The target is a 3-hydroxyacyl-ACP dehydratase from Campylobacterota, an enzyme family that carries out the dehydration step of fatty acid synthesis; the chain used here may be one domain of it. The binder is a nanobody of 120 residues. All structures and outcomes described here come from computation, not from measurement, so whether any of these designs really binds is unknown.

Target sequence: MIDGLYMILKHDLEEIIIKLTNESHPIFQAHFPNNPILPGFALIDIMAKILNDSIINIHHSKFITHCLPNDILVCKIKTEKKKRNMKIFKNEKKVSEIIYESK

Starting nanobody: QVQLVETGGGLVQAGGSLRLSCAASGNTSLIQSGGWFRQAPGKQRELVAAISGGGITDYADSVKGRFTISRDNTKGSVYLQMNSLKPEDTAVYYCAADVTLADGEYSIYWGRGTQVTVSS

Modelled complex:
Amino acid sequence: MIDGLYMILKHDLEEIIIKLTNESHPIFQAHFPNNPILPGFALIDIMAKILNDSIINIHHSKFITHCLPNDILVCKIKTEKKKRNMKIFKNEKKVSEIIYESK
Amino acid sequence: QVQLVETGGGLVQAGGSLRLSCAASGNTSLIQSGGWFRQAPGKQRELVAAISGGGITDYADSVKGRFTISRDNTKGSVYLQMNSLKPEDTAVYYCAADVTLADGEYSIYWGRGTQVTVSS
Repeated sequence: MIDGLYMILKHDLEEIIIKLTNESHPIFQAHFPNNPILPGFALIDIMAKILNDSIINIHHSKFITHCLPNDILVCKIKTEKKKRNMKIFKNEKKVSEIIYESK
Repeated sequence: QVQLVETGGGLVQAGGSLRLSCAASGNTSLIQSGGWFRQAPGKQRELVAAISGGGITDYADSVKGRFTISRDNTKGSVYLQMNSLKPEDTAVYYCAADVTLADGEYSIYWGRGTQVTVSS
């Protein structure tokens, strides 16, 4: 499913940068002409796997705009105990905020 | 207060079928995209099926041809039909969904899971 969907450009304790693959990946196949979109649950799955987290609860999630093929996404992460607060940026503009709890 | 609730799990013999359902509680209406994850003990979570807002589906290679994801646009429900089940399909199955709010923003919800056990 998400194999080959992204490439990690940077990964440290407070920041992850990924590049999404092109529109030919099956997960981007939407009915909207010229607007293939990454589902938000897929983005959460990507970040949790990079962080090696087992999600038990999503406390908050908001998407201001959609994530598209070839996007470079900057995820800025703050961790409080078992919670990850992630702010995700495209072109220096915030596109999402996600707060989840893991084991 | 939206929660996704999975139903339809259980014990089934190899070769059998199950149909999982995922519904939002609390009168929430609009699942835009849906996905089913599974996690076997000691293994990482695997996204096995996804359906977009436009109805495009995708599957993990391990379930292609056996599993079918669908949704009911009027109820906002997501389903997973699982046919030709194998013991290696044994896992807790979780529903995840993108839900669109009235102002065009959307949130992601994650279910509590339902156990599927396939005996040989």

Residues are numbered sequentially along each chain as shown, not by an antibody scheme.

The modelled site on the target is largely greasy. Phe41 lies at its centre, with Pro39, Gly40 and Ile44 close by and Met1 and Pro26 to one side. Along another edge runs a strand with Ile58, Ser61, Lys62 and Phe63. Charge comes from the target's Asp45, which pairs with the binder's Arg45, and from Lys62, which pairs with the binder's Glu105. The binder's CDR3 does much of the work: the Asp98 side chain hydrogen-bonds to the backbone of Gly40 and Phe41, Ile108 packs among Phe41, Ile44 and Phe63, and the backbones of Tyr106 and Phe63 hydrogen-bond to each other.

What happens when the first candidate carries two substitutions in the starting design, G54L in CDR2 and Y106D in CDR3?

Prediction: binding is far weaker, and the starting design remains the parent. In the parent, Gly54 makes only slight contact with the target's His31, while Tyr106 packs against Phe63 and His66 besides its backbone bond. The candidate settles into no reliable pose, so its new contacts can't be read. A likely factor is that Asp106 puts a charge where an aromatic ring met Phe63, but the two substitutions are not separated.

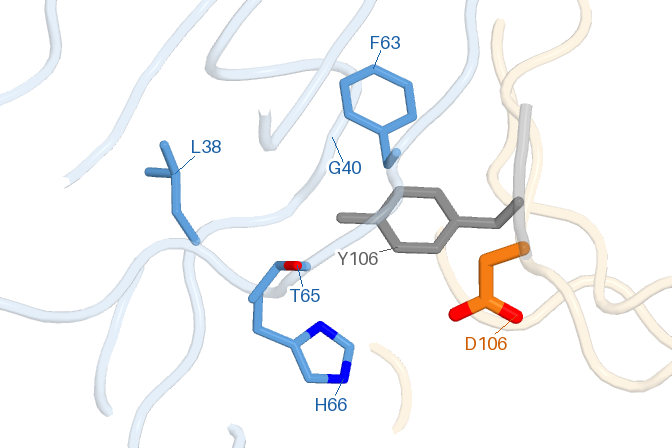
Y106D with the target's Leu38, Gly40, Phe63, Thr65 and His66; the old side chain is gray, the new one orange and the target's residues blue. Here and below, any dashes link polar atoms that lie close in one sampled model; the discussion ignores those that don't recur across predictions.

Does the parent tolerate a long side chain in CDR1, with the single substitution G34M?

Prediction: binding is far weaker, so Gly34 stays. This glycine only grazes the target's Phe41, and with methionine the model finds no dependable placement. Methionine is much bulkier than glycine, and crowding near Phe41 is a plausible cause, though the contacts can't confirm it.

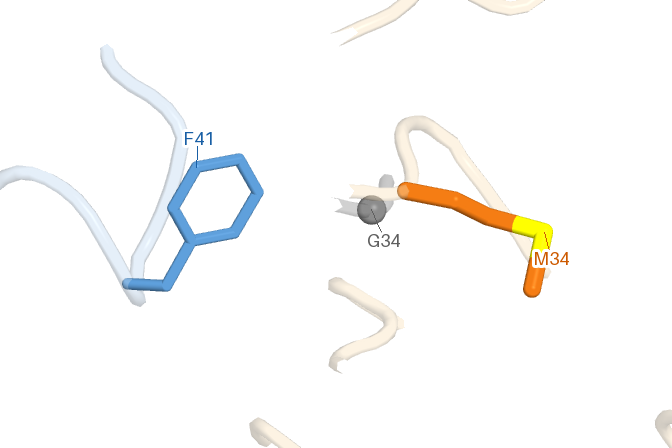
G34M beside the target's Phe41.

What if the acid at CDR3 position 105 becomes an aromatic residue, E105Y?

Prediction: binding is stronger, and this candidate becomes the parent. Glu105 packs on the target's Lys62 and forms a salt bridge with it. Tyr105 gives up that charge pair but still packs on Lys62 and also reaches Ile64. The inference is that a large aromatic surface suits this mixed patch better than the charge did.

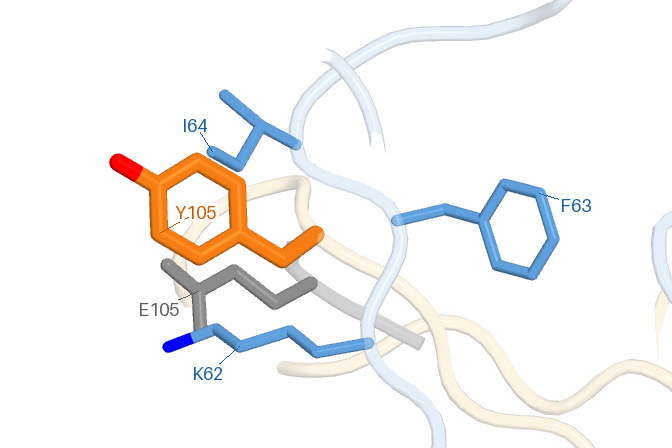
E105Y with the target's Lys62, Phe63 and Ile64.

Can a greasy residue replace the acid at CDR3 position 98, in the substitution D98L?

Prediction: far weaker binding; the parent keeps Asp98. That side chain hydrogen-bonds to the backbone of the target's Gly40 and Phe41 and packs on Pro39 as well. Leucine is similar in size but can't form hydrogen bonds through its side chain, which probably explains the loss. No trustworthy pose emerges for the candidate.

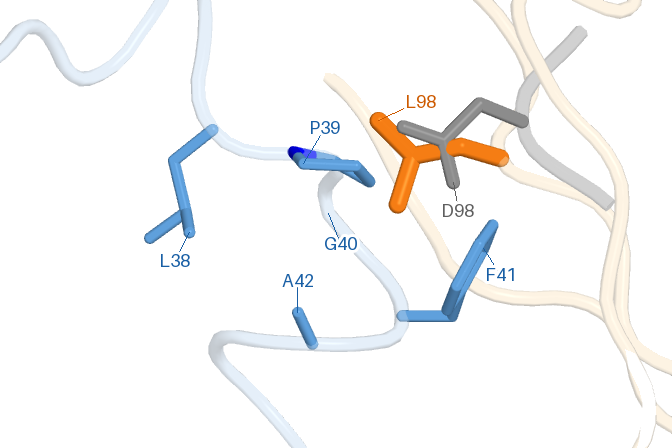
D98L laid onto the earlier design's pose, with the target's Leu38, Pro39, Gly40, Phe41 and Ala42.

How does a triple candidate fare, with I56L and Y59H in CDR2 and Y106E in CDR3?

Prediction: binding is much weaker, and none of the three is kept. In the parent, Ile56 packs on the target's Gln29, Tyr59 lightly touches Met1, and Tyr106 sits against Phe63 and His66. Since the candidate has no convincing pose, the blame can't be divided. Glu106 does place an acid beside Phe63, as Asp106 did, and that is the likeliest problem.

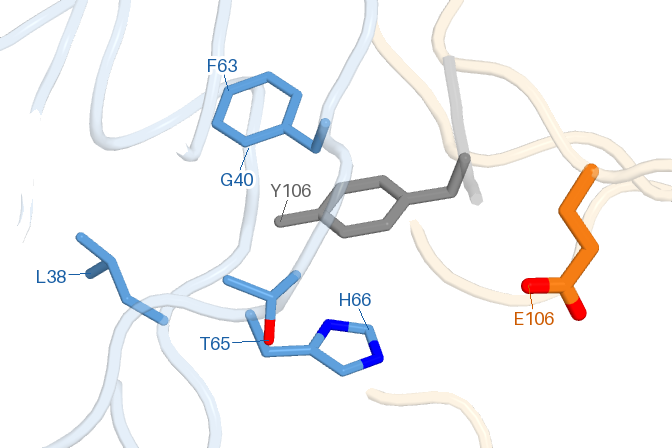
Y106E laid onto the earlier design's pose, with the target's Leu38, Gly40, Phe63, Thr65 and His66.

What follows from combining S33F in CDR1 with Y105I and I108M in CDR3?

Prediction: the candidate is far weaker than the parent, which stands. Ser33 packs on the target's Phe41, Tyr105 covers Lys62 and Ile64, and Ile108 is surrounded by Gly40, Phe41, Ile44, Ser61 and Phe63. All three new side chains are nonpolar, so greasiness alone evidently isn't enough; a poor fit of shape or size is possible. With no clear pose, the culprit remains unknown.

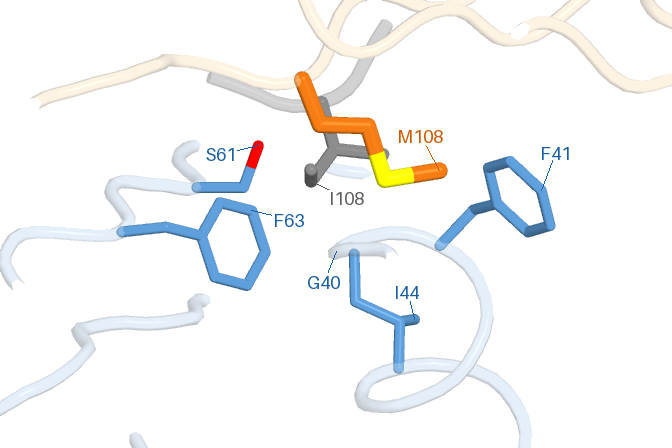
I108M with the target's Gly40, Phe41, Ile44, Ser61 and Phe63.

Do S52L in CDR2 and D98T and S107G in CDR3 work together?

Prediction: they leave binding far weaker, and the parent is unchanged. Ser52 packs on the target's Gln29, Asp98 bonds to the backbone of Gly40 and Phe41, and the Ser107 side chain bonds to the backbone of Ser61. Glycine has no side chain with which to make that last bond, a probable part of the cost. The other two shares can't be told apart, as the model reaches no firm pose.

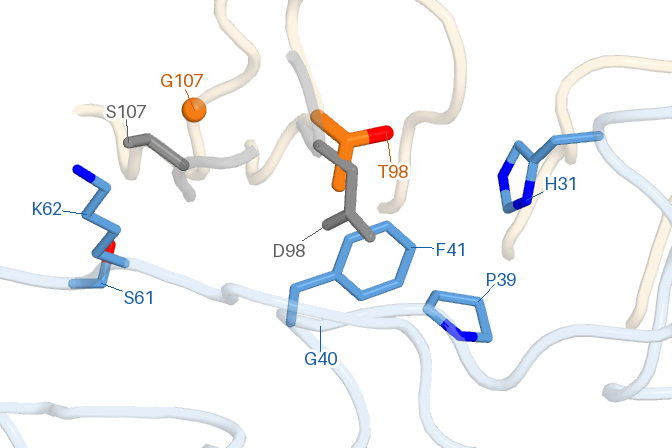
D98T and S107G laid onto the earlier design's pose, with the target's His31, Pro39, Gly40, Phe41, Ser61 and Lys62.

And S52G in CDR2 with D98R and I108L in CDR3?

Prediction: again far weaker binding, with nothing carried forward. The parent's Asp98 holds the Gly40 and Phe41 backbone, and its Ile108 fills the space around Phe41. Arg98 reverses the charge and is much longer, which may well disrupt that arrangement. No believable pose is found, however, and the effects of Gly52 and Leu108 stay hidden inside the combination.

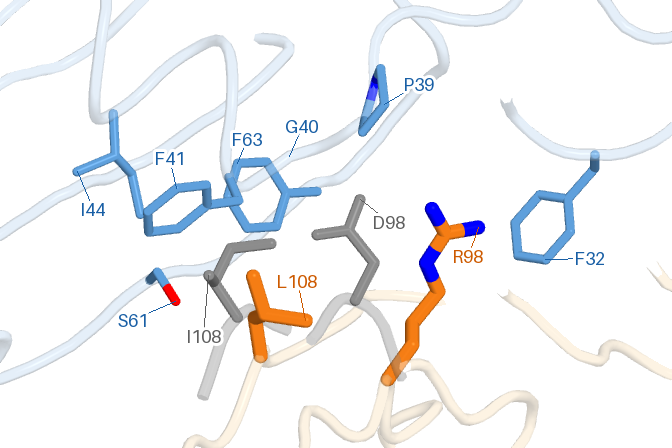
I108L and D98R with the target's Phe32, Pro39, Gly40, Phe41, Ile44, Ser61 and Phe63.

Would a larger aromatic ring help at CDR3 position 106, in the substitution Y106W?

Prediction: binding is about the same, so the parent keeps Tyr106. Trp106 retains the backbone bond to the target's Phe63 and the packing on Phe63 and His66, and adds contact with Ile64 and Thr65. The extra contact brings no visible gain; what the two residues share is an aromatic ring, and that seems to be enough here.

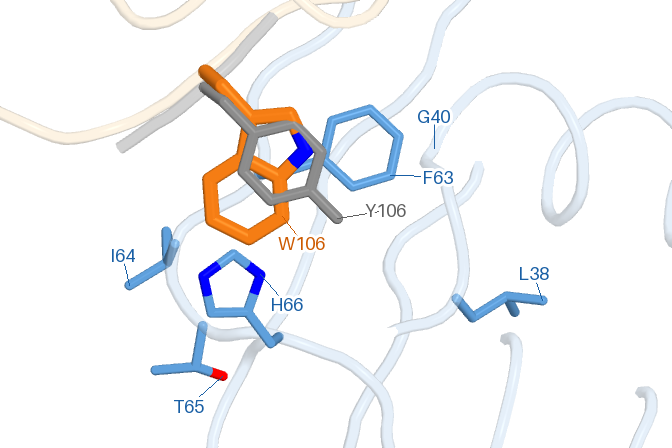
Y106W with the target's Leu38, Gly40, Phe63, Ile64, Thr65 and His66.

What about G34M in CDR1, I56G in CDR2 and Y106F in CDR3, all at once?

Prediction: binding is far weaker and the parent holds. Its Gly34 grazes the target's Phe41, Ile56 packs on Gln29, and Tyr106 meets Phe63 and His66. G34M was just as damaging alone in the starting design, so it may account for this result, but the candidate lacks a reliable pose and can't settle the matter.

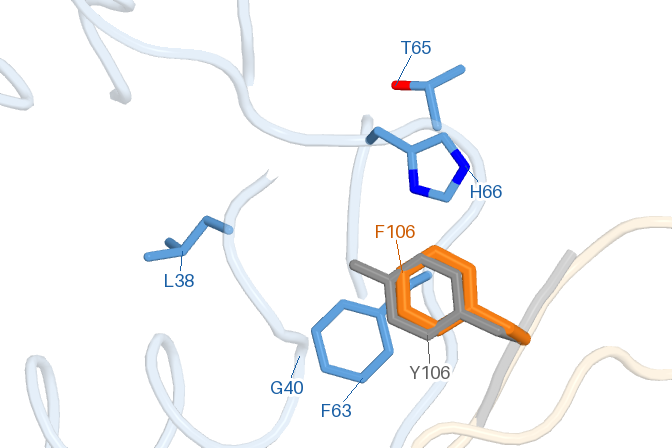
Y106F with the target's Leu38, Gly40, Phe63, Thr65 and His66.

What does trimming one carbon from CDR3 position 108 do, in the substitution I108V?

Prediction: binding is far stronger, and Val108 enters the parent. It still packs on the target's Gly40, Phe41, Ile44 and Phe63, and its backbone still bonds to Ser61; only the packing on Ser61 is lost. A slightly smaller greasy side chain may fit this crowded pocket better, yet the listed contacts hardly change and don't explain so large a gain.

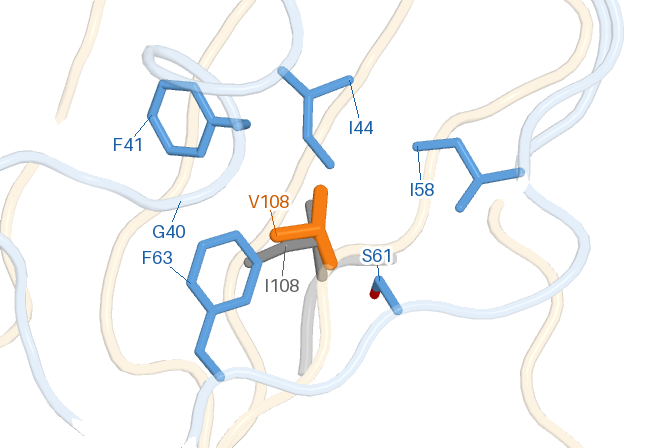
I108V with the target's Gly40, Phe41, Ile44, Ile58, Ser61 and Phe63.

Does G34M fare differently in this new parent?

Prediction: binding is weaker, though not by the wide margin seen in the starting design. This time a pose is found. Met34 touches the target's Phe41 as lightly as Gly34 did, and elsewhere the binder's Gln44 now packs on Asn52. The added bulk earns no better contact, and the contacts don't show where the loss arises. Gly34 stays.

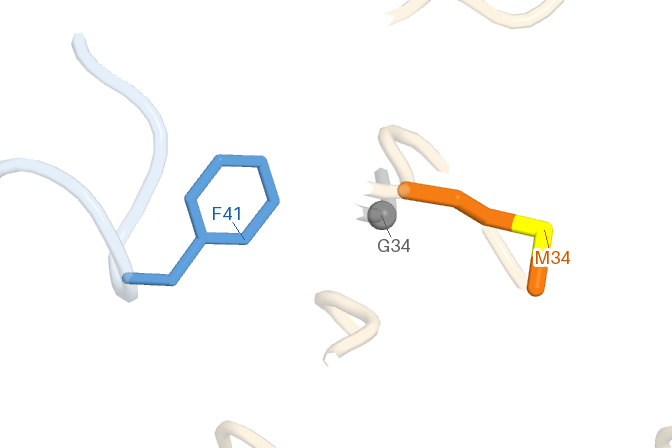
G34M beside the target's Phe41, in the later parent.

Can G35I in CDR1 be paired with S107L in CDR3?

Prediction: the pair makes binding far weaker, and the parent is retained. Gly35 barely meets the target's Phe41, while the Ser107 side chain bonds to the backbone of Ser61. Leucine can't make that hydrogen bond, which is a reasonable suspect, but Ile35 also adds bulk, and no sound pose separates the two.

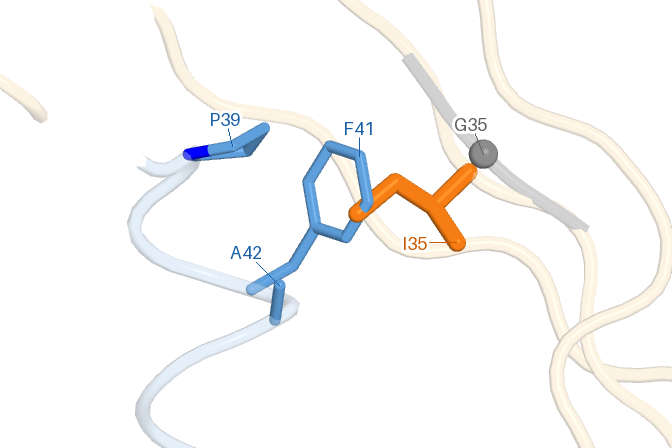
G35I laid onto the earlier design's pose, with the target's Pro39, Phe41 and Ala42.

Is the acid at CDR3 position 103 needed, or will D103Y do?

Prediction: binding is essentially unchanged, so the parent keeps Asp103. In this parent, Asp103 forms a salt bridge with the target's Lys62; Tyr103 has no lasting contact with the target. Losing the charge pair costs nothing noticeable, which suggests it contributes little.

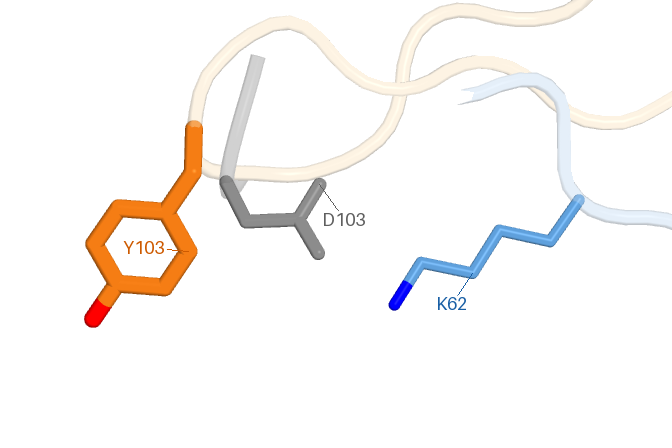
D103Y near the target's Lys62.

What do two neighboring CDR3 substitutions, G104T and Y106F, do together?

Prediction: binding is stronger, and both join the parent. Gly104 has no steady contact, whereas Thr104 lightly touches the target's Phe63 and Ile64. Phe106 keeps the backbone bond to Phe63 and the packing on Phe63 and His66, and adds Gly40. Elsewhere, Ser33 gains a hydrogen bond to His31 and Asp103 loses its salt bridge with Lys62. Dropping the tyrosine's polar hydroxyl may suit this greasy spot, but the pair was not split.

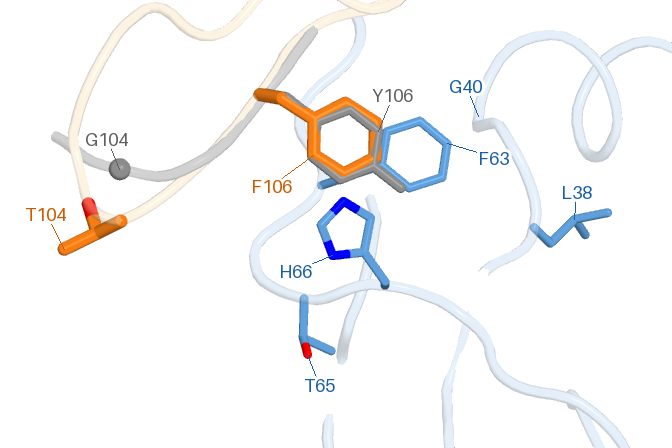
Y106F and G104T with the target's Leu38, Gly40, Phe63, Thr65 and His66.

What if I56G and D58A in CDR2 are joined by D103P in CDR3?

Prediction: this candidate binds more strongly than its parent, and all three substitutions are kept. Ile56 packs on the target's Ala30 and Pro33, while Gly56 only brushes Ala30. Asp58 packs on Met1 and Pro26; Ala58 packs on Pro26 and Ile27, where a small nonpolar residue plausibly sits better than an acid. Position 103 has no steady contact before or after. Ser33 also gains packing on Pro39. Which substitution matters most is not known.

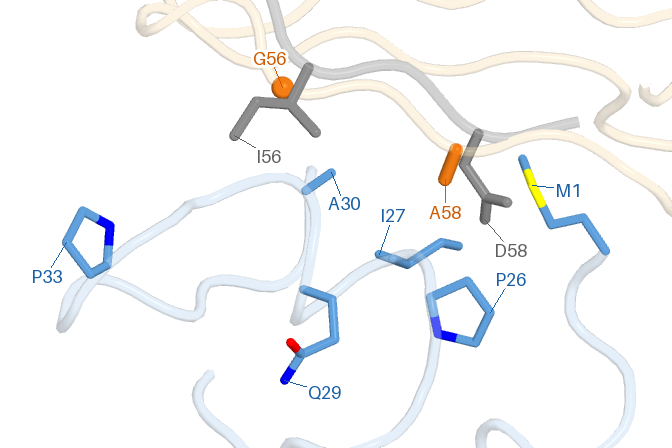
D58A and I56G with the target's Met1, Pro26, Ile27, Gln29, Ala30 and Pro33.

Which design is the overall best? It is this last candidate, whose predicted binding is far stronger than the starting design's. It carries I56G, D58A, D103P, G104T, E105Y, Y106F and I108V.

Final nanobody: QVQLVETGGGLVQAGGSLRLSCAASGNTSLIQSGGWFRQAPGKQRELVAAISGGGGTAYADSVKGRFTISRDNTKGSVYLQMNSLKPEDTAVYYCAADVTLAPTYFSVYWGRGTQVTVSS

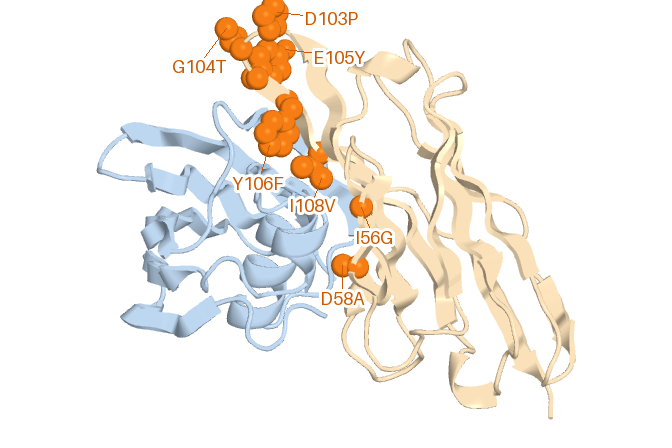
The whole final complex, with the target pale blue, the binder pale orange and the side chains that differ from the start shown as orange spheres.

What, then, does this target want from a binder? The predictions favor a CDR3 that meets the Phe41 and Phe63 region with greasy side chains of the right size. At 108, valine is clearly preferred to isoleucine; leucine and methionine appeared only in failed combinations. Position 106 favors an aromatic residue: tyrosine and tryptophan score alike, phenylalanine is in the best design, and both candidates with an acid there did badly, though always alongside other changes. At 105, tyrosine over Lys62 and Ile64 is preferred to a salt bridge.

Polar groups still matter where they meet the target's backbone. Asp98 is best kept for Gly40 and Phe41, since leucine alone ruins the prediction. Ser107, which bonds to Ser61, probably deserves the same care, although it was only ever changed in company.

In CDR1, Gly34 should stay small, as methionine hurts in two different parents. In CDR2, glycine at 56 and alanine at 58 are compatible with the best result, but their separate value is untested. What to avoid is bulk near Phe41 at position 34, loss of the Asp98 hydrogen bonds and, more tentatively, an acid facing Phe63.